Substitutions in a minibinder against an Armillaria NACHT-NTPase N-terminal domain protein

Target, from an Armillaria NACHT-NTPase and P-loop NTPases N-terminal domain-containing protein: MLVLNASLQVASLVEASNIPYVEKLAKVSVAVIELLEKKAKNKEDVKELCESITNTVDVIKALVSMHGEQGAAYFKDICTEMERYLTGIADNLKDA

Starting binder, 87 residues: VREKFEKILEVIERRLEEAEENGDERRERQLEDLRRLAREFLRLFDRFEDRIEEGDDDDVEEILRLIIEVFEALQKFAKALLSFVLN

The predicted pose of the binder on its target:
Amino acid sequence: MLVLNASLQVASLVEASNIPYVEKLAKVSVAVIELLEKKAKNKEDVKELCESITNTVDVIKALVSMHGEQGAAYFKDICTEMERYLTGIADNLKDA
Amino acid sequence: VREKFEKILEVIERRLEEAEENGDERRERQLEDLRRLAREFLRLFDRFEDRIEEGDDDDVEEILRLIIEVFEALQKFAKALLSFVLN
Repeated sequence: MLVLNASLQVASLVEASNIPYVEKLAKVSVAVIELLEKKAKNKEDVKELCESITNTVDVIKALVSMHGEQGAAYFKDICTEMERYLTGIADNLKDA
Repeated sequence: VREKFEKILEVIERRLEEAEENGDERRERQLEDLRRLAREFLRLFDRFEDRIEEGDDDDVEEILRLIIEVFEALQKFAKALLSFVLN
């Protein structure tokens, strides 16, 4: 179950993160992945999404670890906006 | 996000001018890459935003592909920024 395994990797990153906006983005991303797994025909793209989210979270955590939140401040707004849109996507997918 | 990324682009462009004046070709190349990645992310994020606001399209495969592209563009920009900031 490649998608399940990738979802566990994202969930593990959420648990290891002390960065609230990254944690929130990762949580909604997992919800979207689970809905997309049910509805998407292309399971390889779902796997690619899981990997891309994991790598993005890792890099943002590295930026904050090395340079503090001030050095990574632009990503707070990006993550918050992405969380808002992913929440809307999750809601739309539930209605379908 | 759009407004904040436009400010990032202004900073990148100013730093690129400084690198060109100083003849610092390595920094110039790094800043050109960073500018390209920032512009690509903004373009994809705008397309993603427009697609979600349209509302009537329930093509799951297109939405999935757009999310992938946005995250990959963000990842590439963040990686480039990590390398630049470390110096």

The site is mostly helical. Binder helix 3 runs from the target's K39–N42 loop, past target L49, T56 and M82, to target M66 and H67. Helix 2 lies against target Y85 and I89, and helix 1 against target Y74, D77 and I78. All structures and effects on binding described here come from computation, and none has been measured. Each variant is made from, and compared with, the best design so far, called the reference. Substitutions are always in the binder.

1. With I68V, L81E and L82I, predicted binding falls sharply. In the reference, these helix 3 positions meet target D45, E48 and L49 (I68), F75 (L81), and A62, L63 and M66 (L82). The variant cannot be placed reliably on the target, so its contacts are unknown. A carboxylate beside target F75 is plausibly costly, but the three effects cannot be separated.

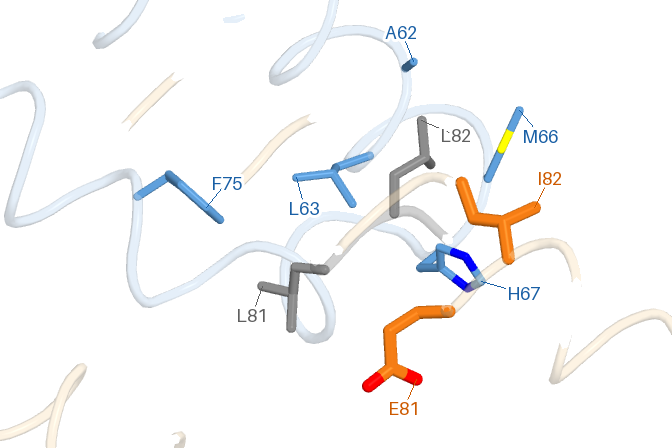
L82I and L81E, laid onto the earlier design's pose, near target A62, L63, M66, H67 and F75, with old side chains gray, new ones orange and target residues blue. Throughout, dashed lines are the polar contacts of just the one model drawn; only those that persist from model to model count as bonds in the text.

2. With V1M, E72Q and K79Q installed, the design is predicted to be a superior binder. The longer M1 adds target I78 to its contact with E81. In helix 3, E72 sat near the like charge of target E48, whereas neutral Q72 hydrogen-bonds to target E48 and S52. Q79 mostly withdraws from target V59. Relief of repulsion is a reasonable explanation, though untested alone. This variant becomes the reference.

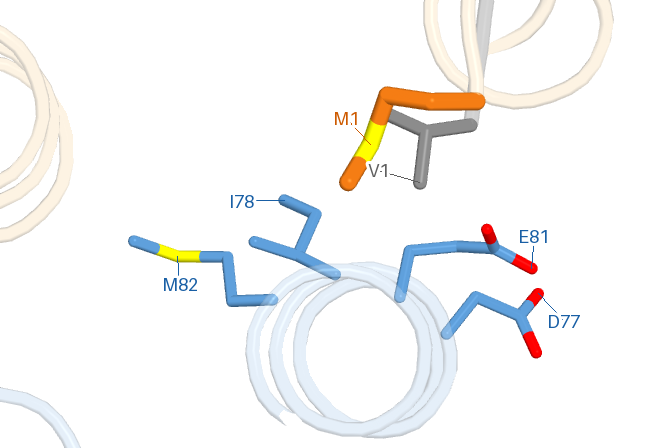
V1M with target D77, I78, E81 and M82.

3. The I52V, E61D and L81V substitutions are together about neutral for predicted affinity. V52 still meets target Y85 and I89, and V81 target L63 and F75. D61 keeps the hydrogen bonds to the backbone of target K41 and N42 and is no longer close to target D45. The shorter side chains appear to do much the same work, and the reference stands.

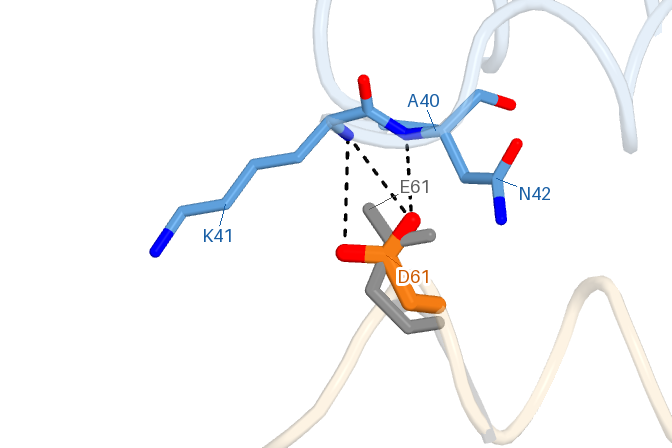
E61D with target A40, K41 and N42.

4. For K4Q, V11L and I52R, binding is expected to stay roughly level with the reference. Q4 remains against target D77 without the salt bridge, and L11 makes fuller contact with target Y74. R52 leaves target Y85 and only grazes I89, while binder L74 loses target F75 and M82. These changes may offset one another or each matter little. None is kept.

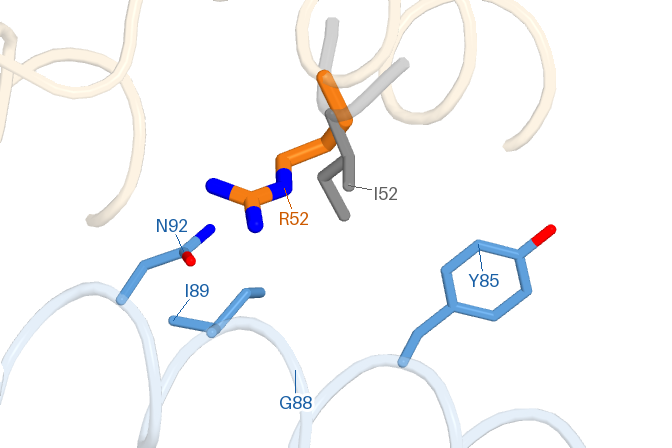
I52R with target Y85, G88, I89 and N92.

5. After M1I, K4H and L82W, modelled binding drops steeply. I1 and W82 touch the same target residues as their predecessors, H4 forms no salt bridge with target D77, and binder L74 loses target M82. Variant 4 tolerated both losses, so the contacts do not explain the drop. Tryptophan may be too bulky against target A62, L63 and M66, but this remains an inference.

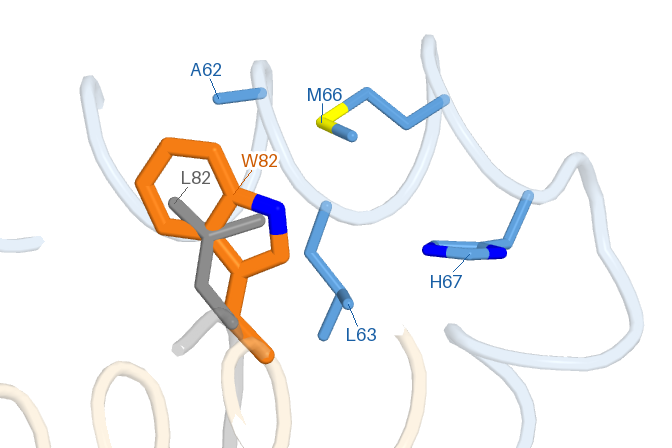
L82W with target A62, L63, M66 and H67.

6. With E61D alone, the design is predicted to be a roughly equivalent binder. As in variant 3, aspartate preserves the contacts with the target's A40–N42 stretch and avoids the like charge of target D45. Binder V60 also reaches target L93. Neither change yields a clear benefit, so E61 stays.

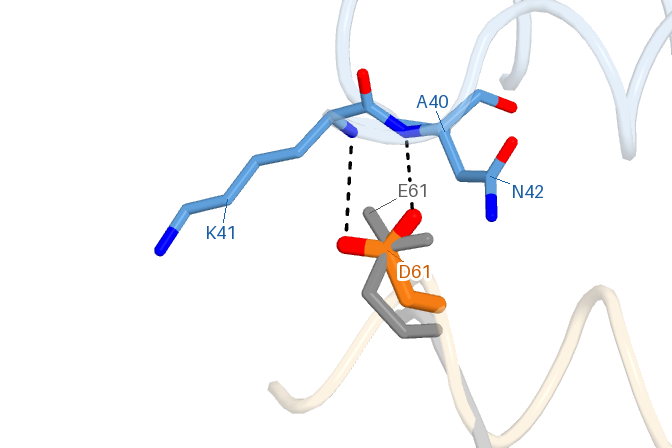
E61D with target A40, K41 and N42.

7. The I67Q substitution greatly reduces predicted affinity. I67, in helix 3, lies against the hydrophobic target residues L49, L86 and I89. Glutamine loses target L86, and helix 2 loosens as well: binder F48 and I52 leave target Y85, and I52 also leaves I89. The likely cause is a polar amide placed among side chains that cannot hydrogen-bond to it.

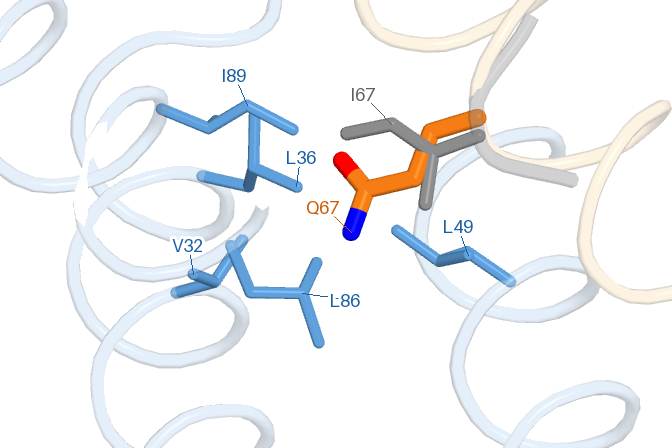
I67Q with target V32, L36, L49, L86 and I89.

8. For L81V alone, binding is expected to remain about the same. Valine reaches target L63 and F75 just as leucine does, which suggests that a small hydrophobic side chain can maintain this contact. The reference is unchanged.

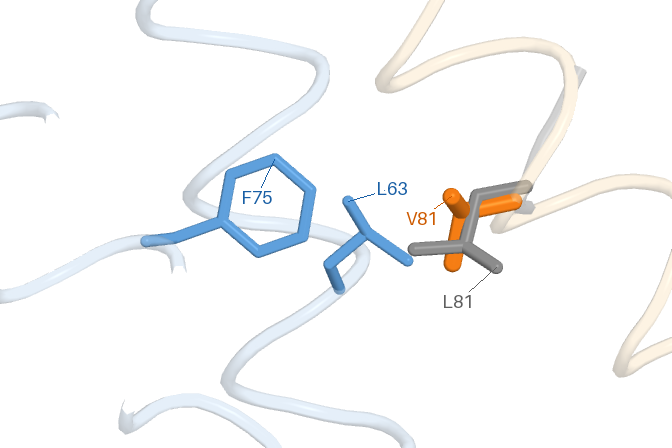
L81V with target L63 and F75.

9. After F5Y, V11L and R65E, predicted binding moves neither clearly up nor down. Y5 retains target I78 and L11 settles against target Y74, although binder M1 and K4 lose contacts with the target. In helix 3, E65 trades salt bridges with target D45 and E48 for a like charge near D45. Tolerance of this reversal suggests that those bridges contribute little. The variant is set aside.

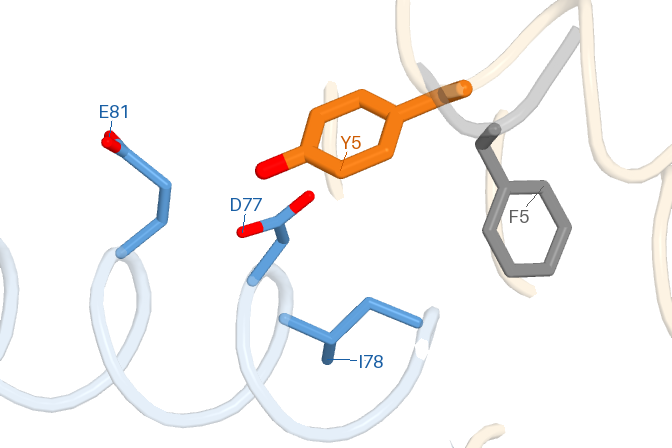
F5Y with target D77, I78 and E81.

10. With E49N and F71L installed, the design is predicted to be a far inferior binder. In the reference, E49 hydrogen-bonds to target Y85, and F71 sits centrally among target L25, S52, I53, T56, M82 and L86. No dependable bound arrangement emerges for the variant. Leucine may underfill the pocket of the phenyl ring, but shortening residue 49 could also contribute.

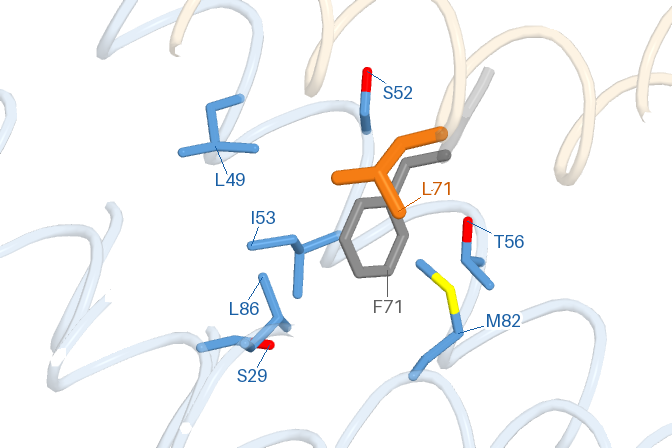
F71L with target S29, L49, S52, I53, T56, M82 and L86.

11. The K4T substitution enhances predicted affinity. Threonine gives up the salt bridge with target D77 and rests against target Y74. Binder M1 gains target M82 and Q79 regains V59, although binder I52 and L74 lose some contacts. Glutamine and histidine also removed the bridge, in variants that did not improve, so the benefit more likely comes from the fit of a short, branched side chain beside the target ring. T4 joins the reference.

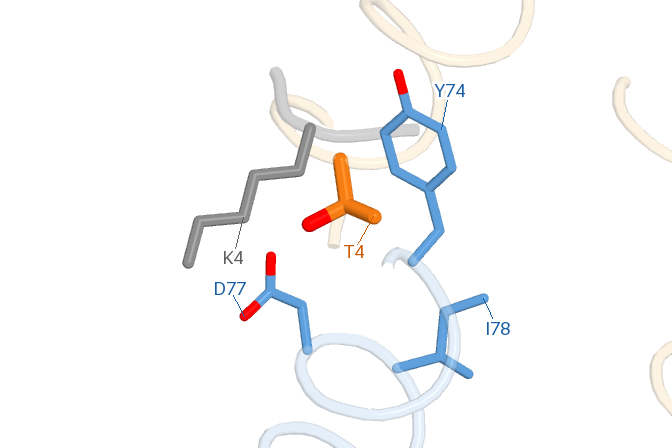
K4T with target Y74, D77 and I78.

12. For L81V on this new reference, binding is again expected to stay about level. V81 keeps target L63 and F75, and the loss of binder Q79's contact with target V59 has no evident cost. Leucine is retained.

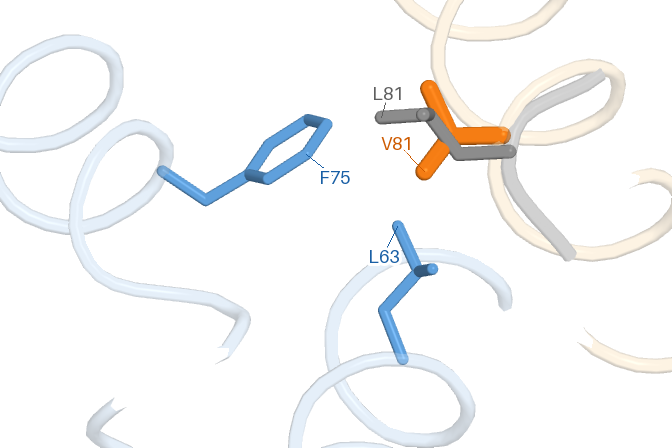
L81V with target L63 and F75.

13. After I8Y and E49Q, modelled binding declines. Y8 still meets target Y74, and Q49 keeps the hydrogen bond to target Y85. The differences lie around target M82, which loses binder M1, F45 and V70 while gaining binder L74. The larger ring in helix 1 might shift how the helices sit, but neither substitution is isolated.

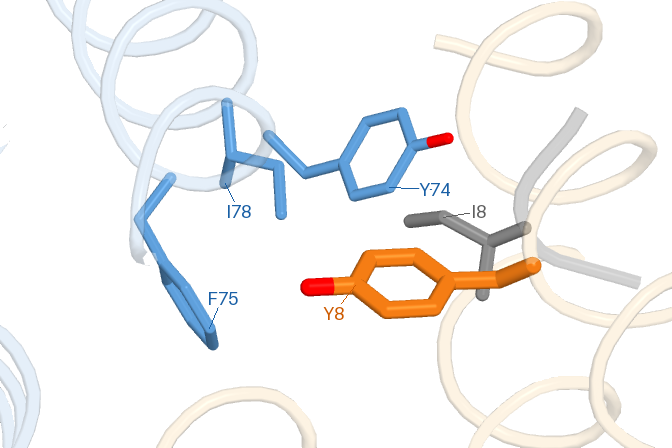
I8Y with target Y74, F75 and I78.

14. With I52V and L81W installed, the design is predicted to be a better binder. W81 keeps target L63 and F75, adds Y74 and hydrogen-bonds to the backbone of target G71, as an indole NH can and leucine's side chain cannot. V52 meets target Y85, G88 and I89, where I52 met only I89. Binder F41, F45 and F48 gain target M82, E81 and L86, respectively, while a few helix 3 contacts lapse. Because I52V was part of neutral variant 3, tryptophan is the likelier contributor, though it is not tested alone. Both substitutions are carried forward.

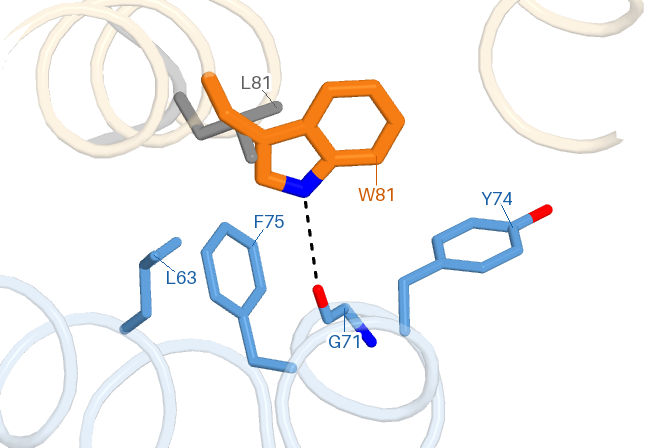
L81W with target L63, G71, Y74 and F75.

15. The F41I and E53Q substitutions strongly reduce predicted affinity. Both lie in helix 2, where F41 touched target M82 and E53 only brushed target Y85. Neither replacement holds a consistent contact, and binder F45, F48 and V52 lose target E81, L86 and G88, respectively. Removal of the ring seems the more probable cause, since it may help support this helix, but the pair is not separated.

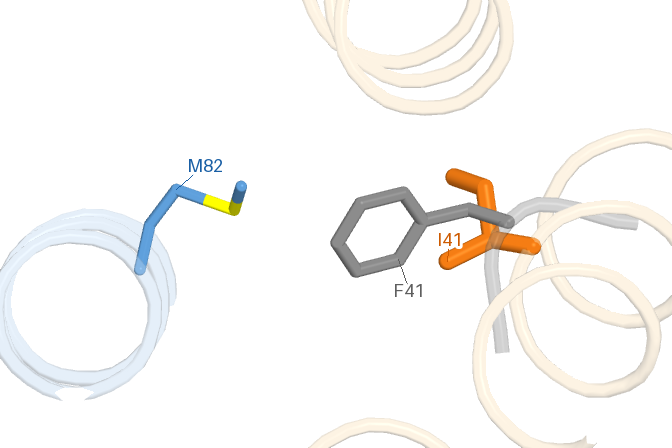
F41I with target M82.

16. For I8L and Q72R, binding is expected to decrease. L8 preserves the contact with target Y74. R72 loses glutamine's hydrogen bonds to target E48 and S52 and scarcely reaches either, despite a charge complementary to E48. Hydrogen-bond geometry may matter more than charge here, although position 8 also changed in weaker variant 13 and may share responsibility.

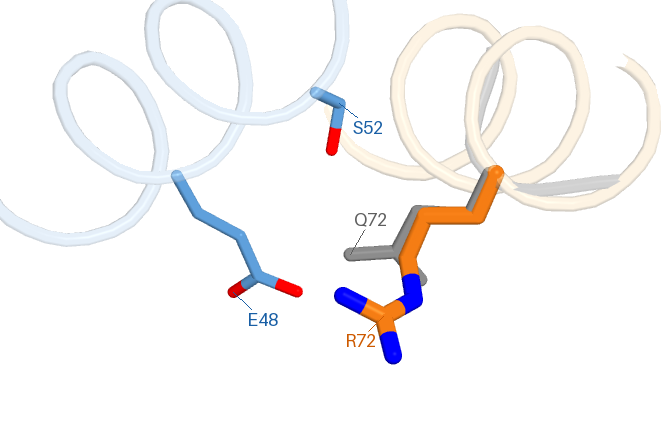
Q72R with target E48 and S52.

17. After E53D and R65S, predicted binding is essentially unchanged. D53, like E53, is at the fringe of target Y85. S65 gives up the salt bridges with target D45 and E48 and makes no lasting contact. As in variant 9, these bridges appear dispensable. Neither substitution is adopted.

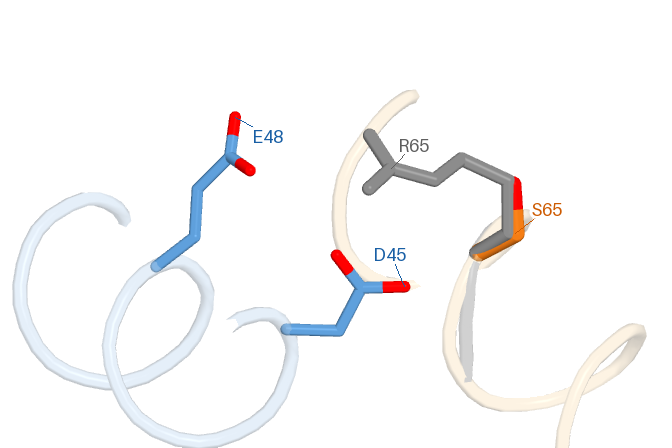
R65S with target D45 and E48.

18. With F45Y installed, the design is predicted to be an inferior binder. F45, in helix 2, lies against target E81, M82 and Y85, whereas tyrosine keeps only E81. Binder F41, F48 and V52 also lose contacts, and binder E49 ends up near the like charge of target E81. The added hydroxyl probably unseats the ring, and new hydrogen bonds from binder M1 and E53 evidently do not compensate.

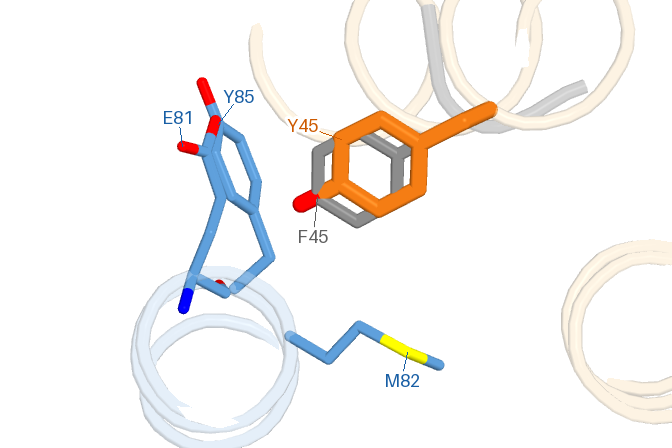
F45Y with target E81, M82 and Y85.

The best design overall is variant 14, which carries V1M, K4T, I52V, E72Q, K79Q and L81W. It is predicted to bind far better than the starting design, and its interface is modelled with confidence.

Final binder: MRETFEKILEVIERRLEEAEENGDERRERQLEDLRRLAREFLRLFDRFEDRVEEGDDDDVEEILRLIIEVFQALQKFAQAWLSFVLN

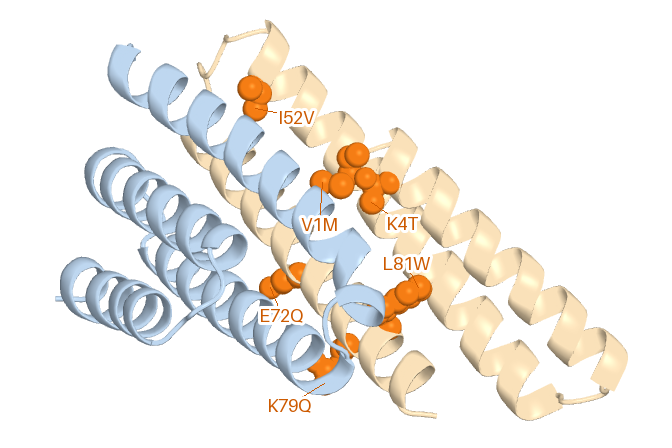
The whole final complex, with the target pale blue, the binder pale orange and side chains that differ from the start as orange spheres.

For this target, the predictions favor a hydrophobic center built from binder helices 2 and 3. Single substitutions support a nonpolar side chain at binder position 67, against target L49, and phenylalanine over tyrosine at 45, against target M82 and Y85. Evidence from combined substitutions supports keeping binder F41, F71 and L82, and more tentatively I8, E49 and I68.

Around this center, the predictions favor threonine at binder position 4 beside target Y74. They also favor, as parts of combinations, glutamine at 72 hydrogen-bonding to target E48 and S52, and tryptophan at 81 reaching target Y74, F75 and the G71 backbone. Binder positions 52, 61 and 65 appear permissive, and the salt bridges from 4 and 65 appear unnecessary. The changes to avoid are added polarity at 45 or 67 and, less certainly, removal of the rings at 41 or 71, extra bulk at 82, and charge at 72 or 81.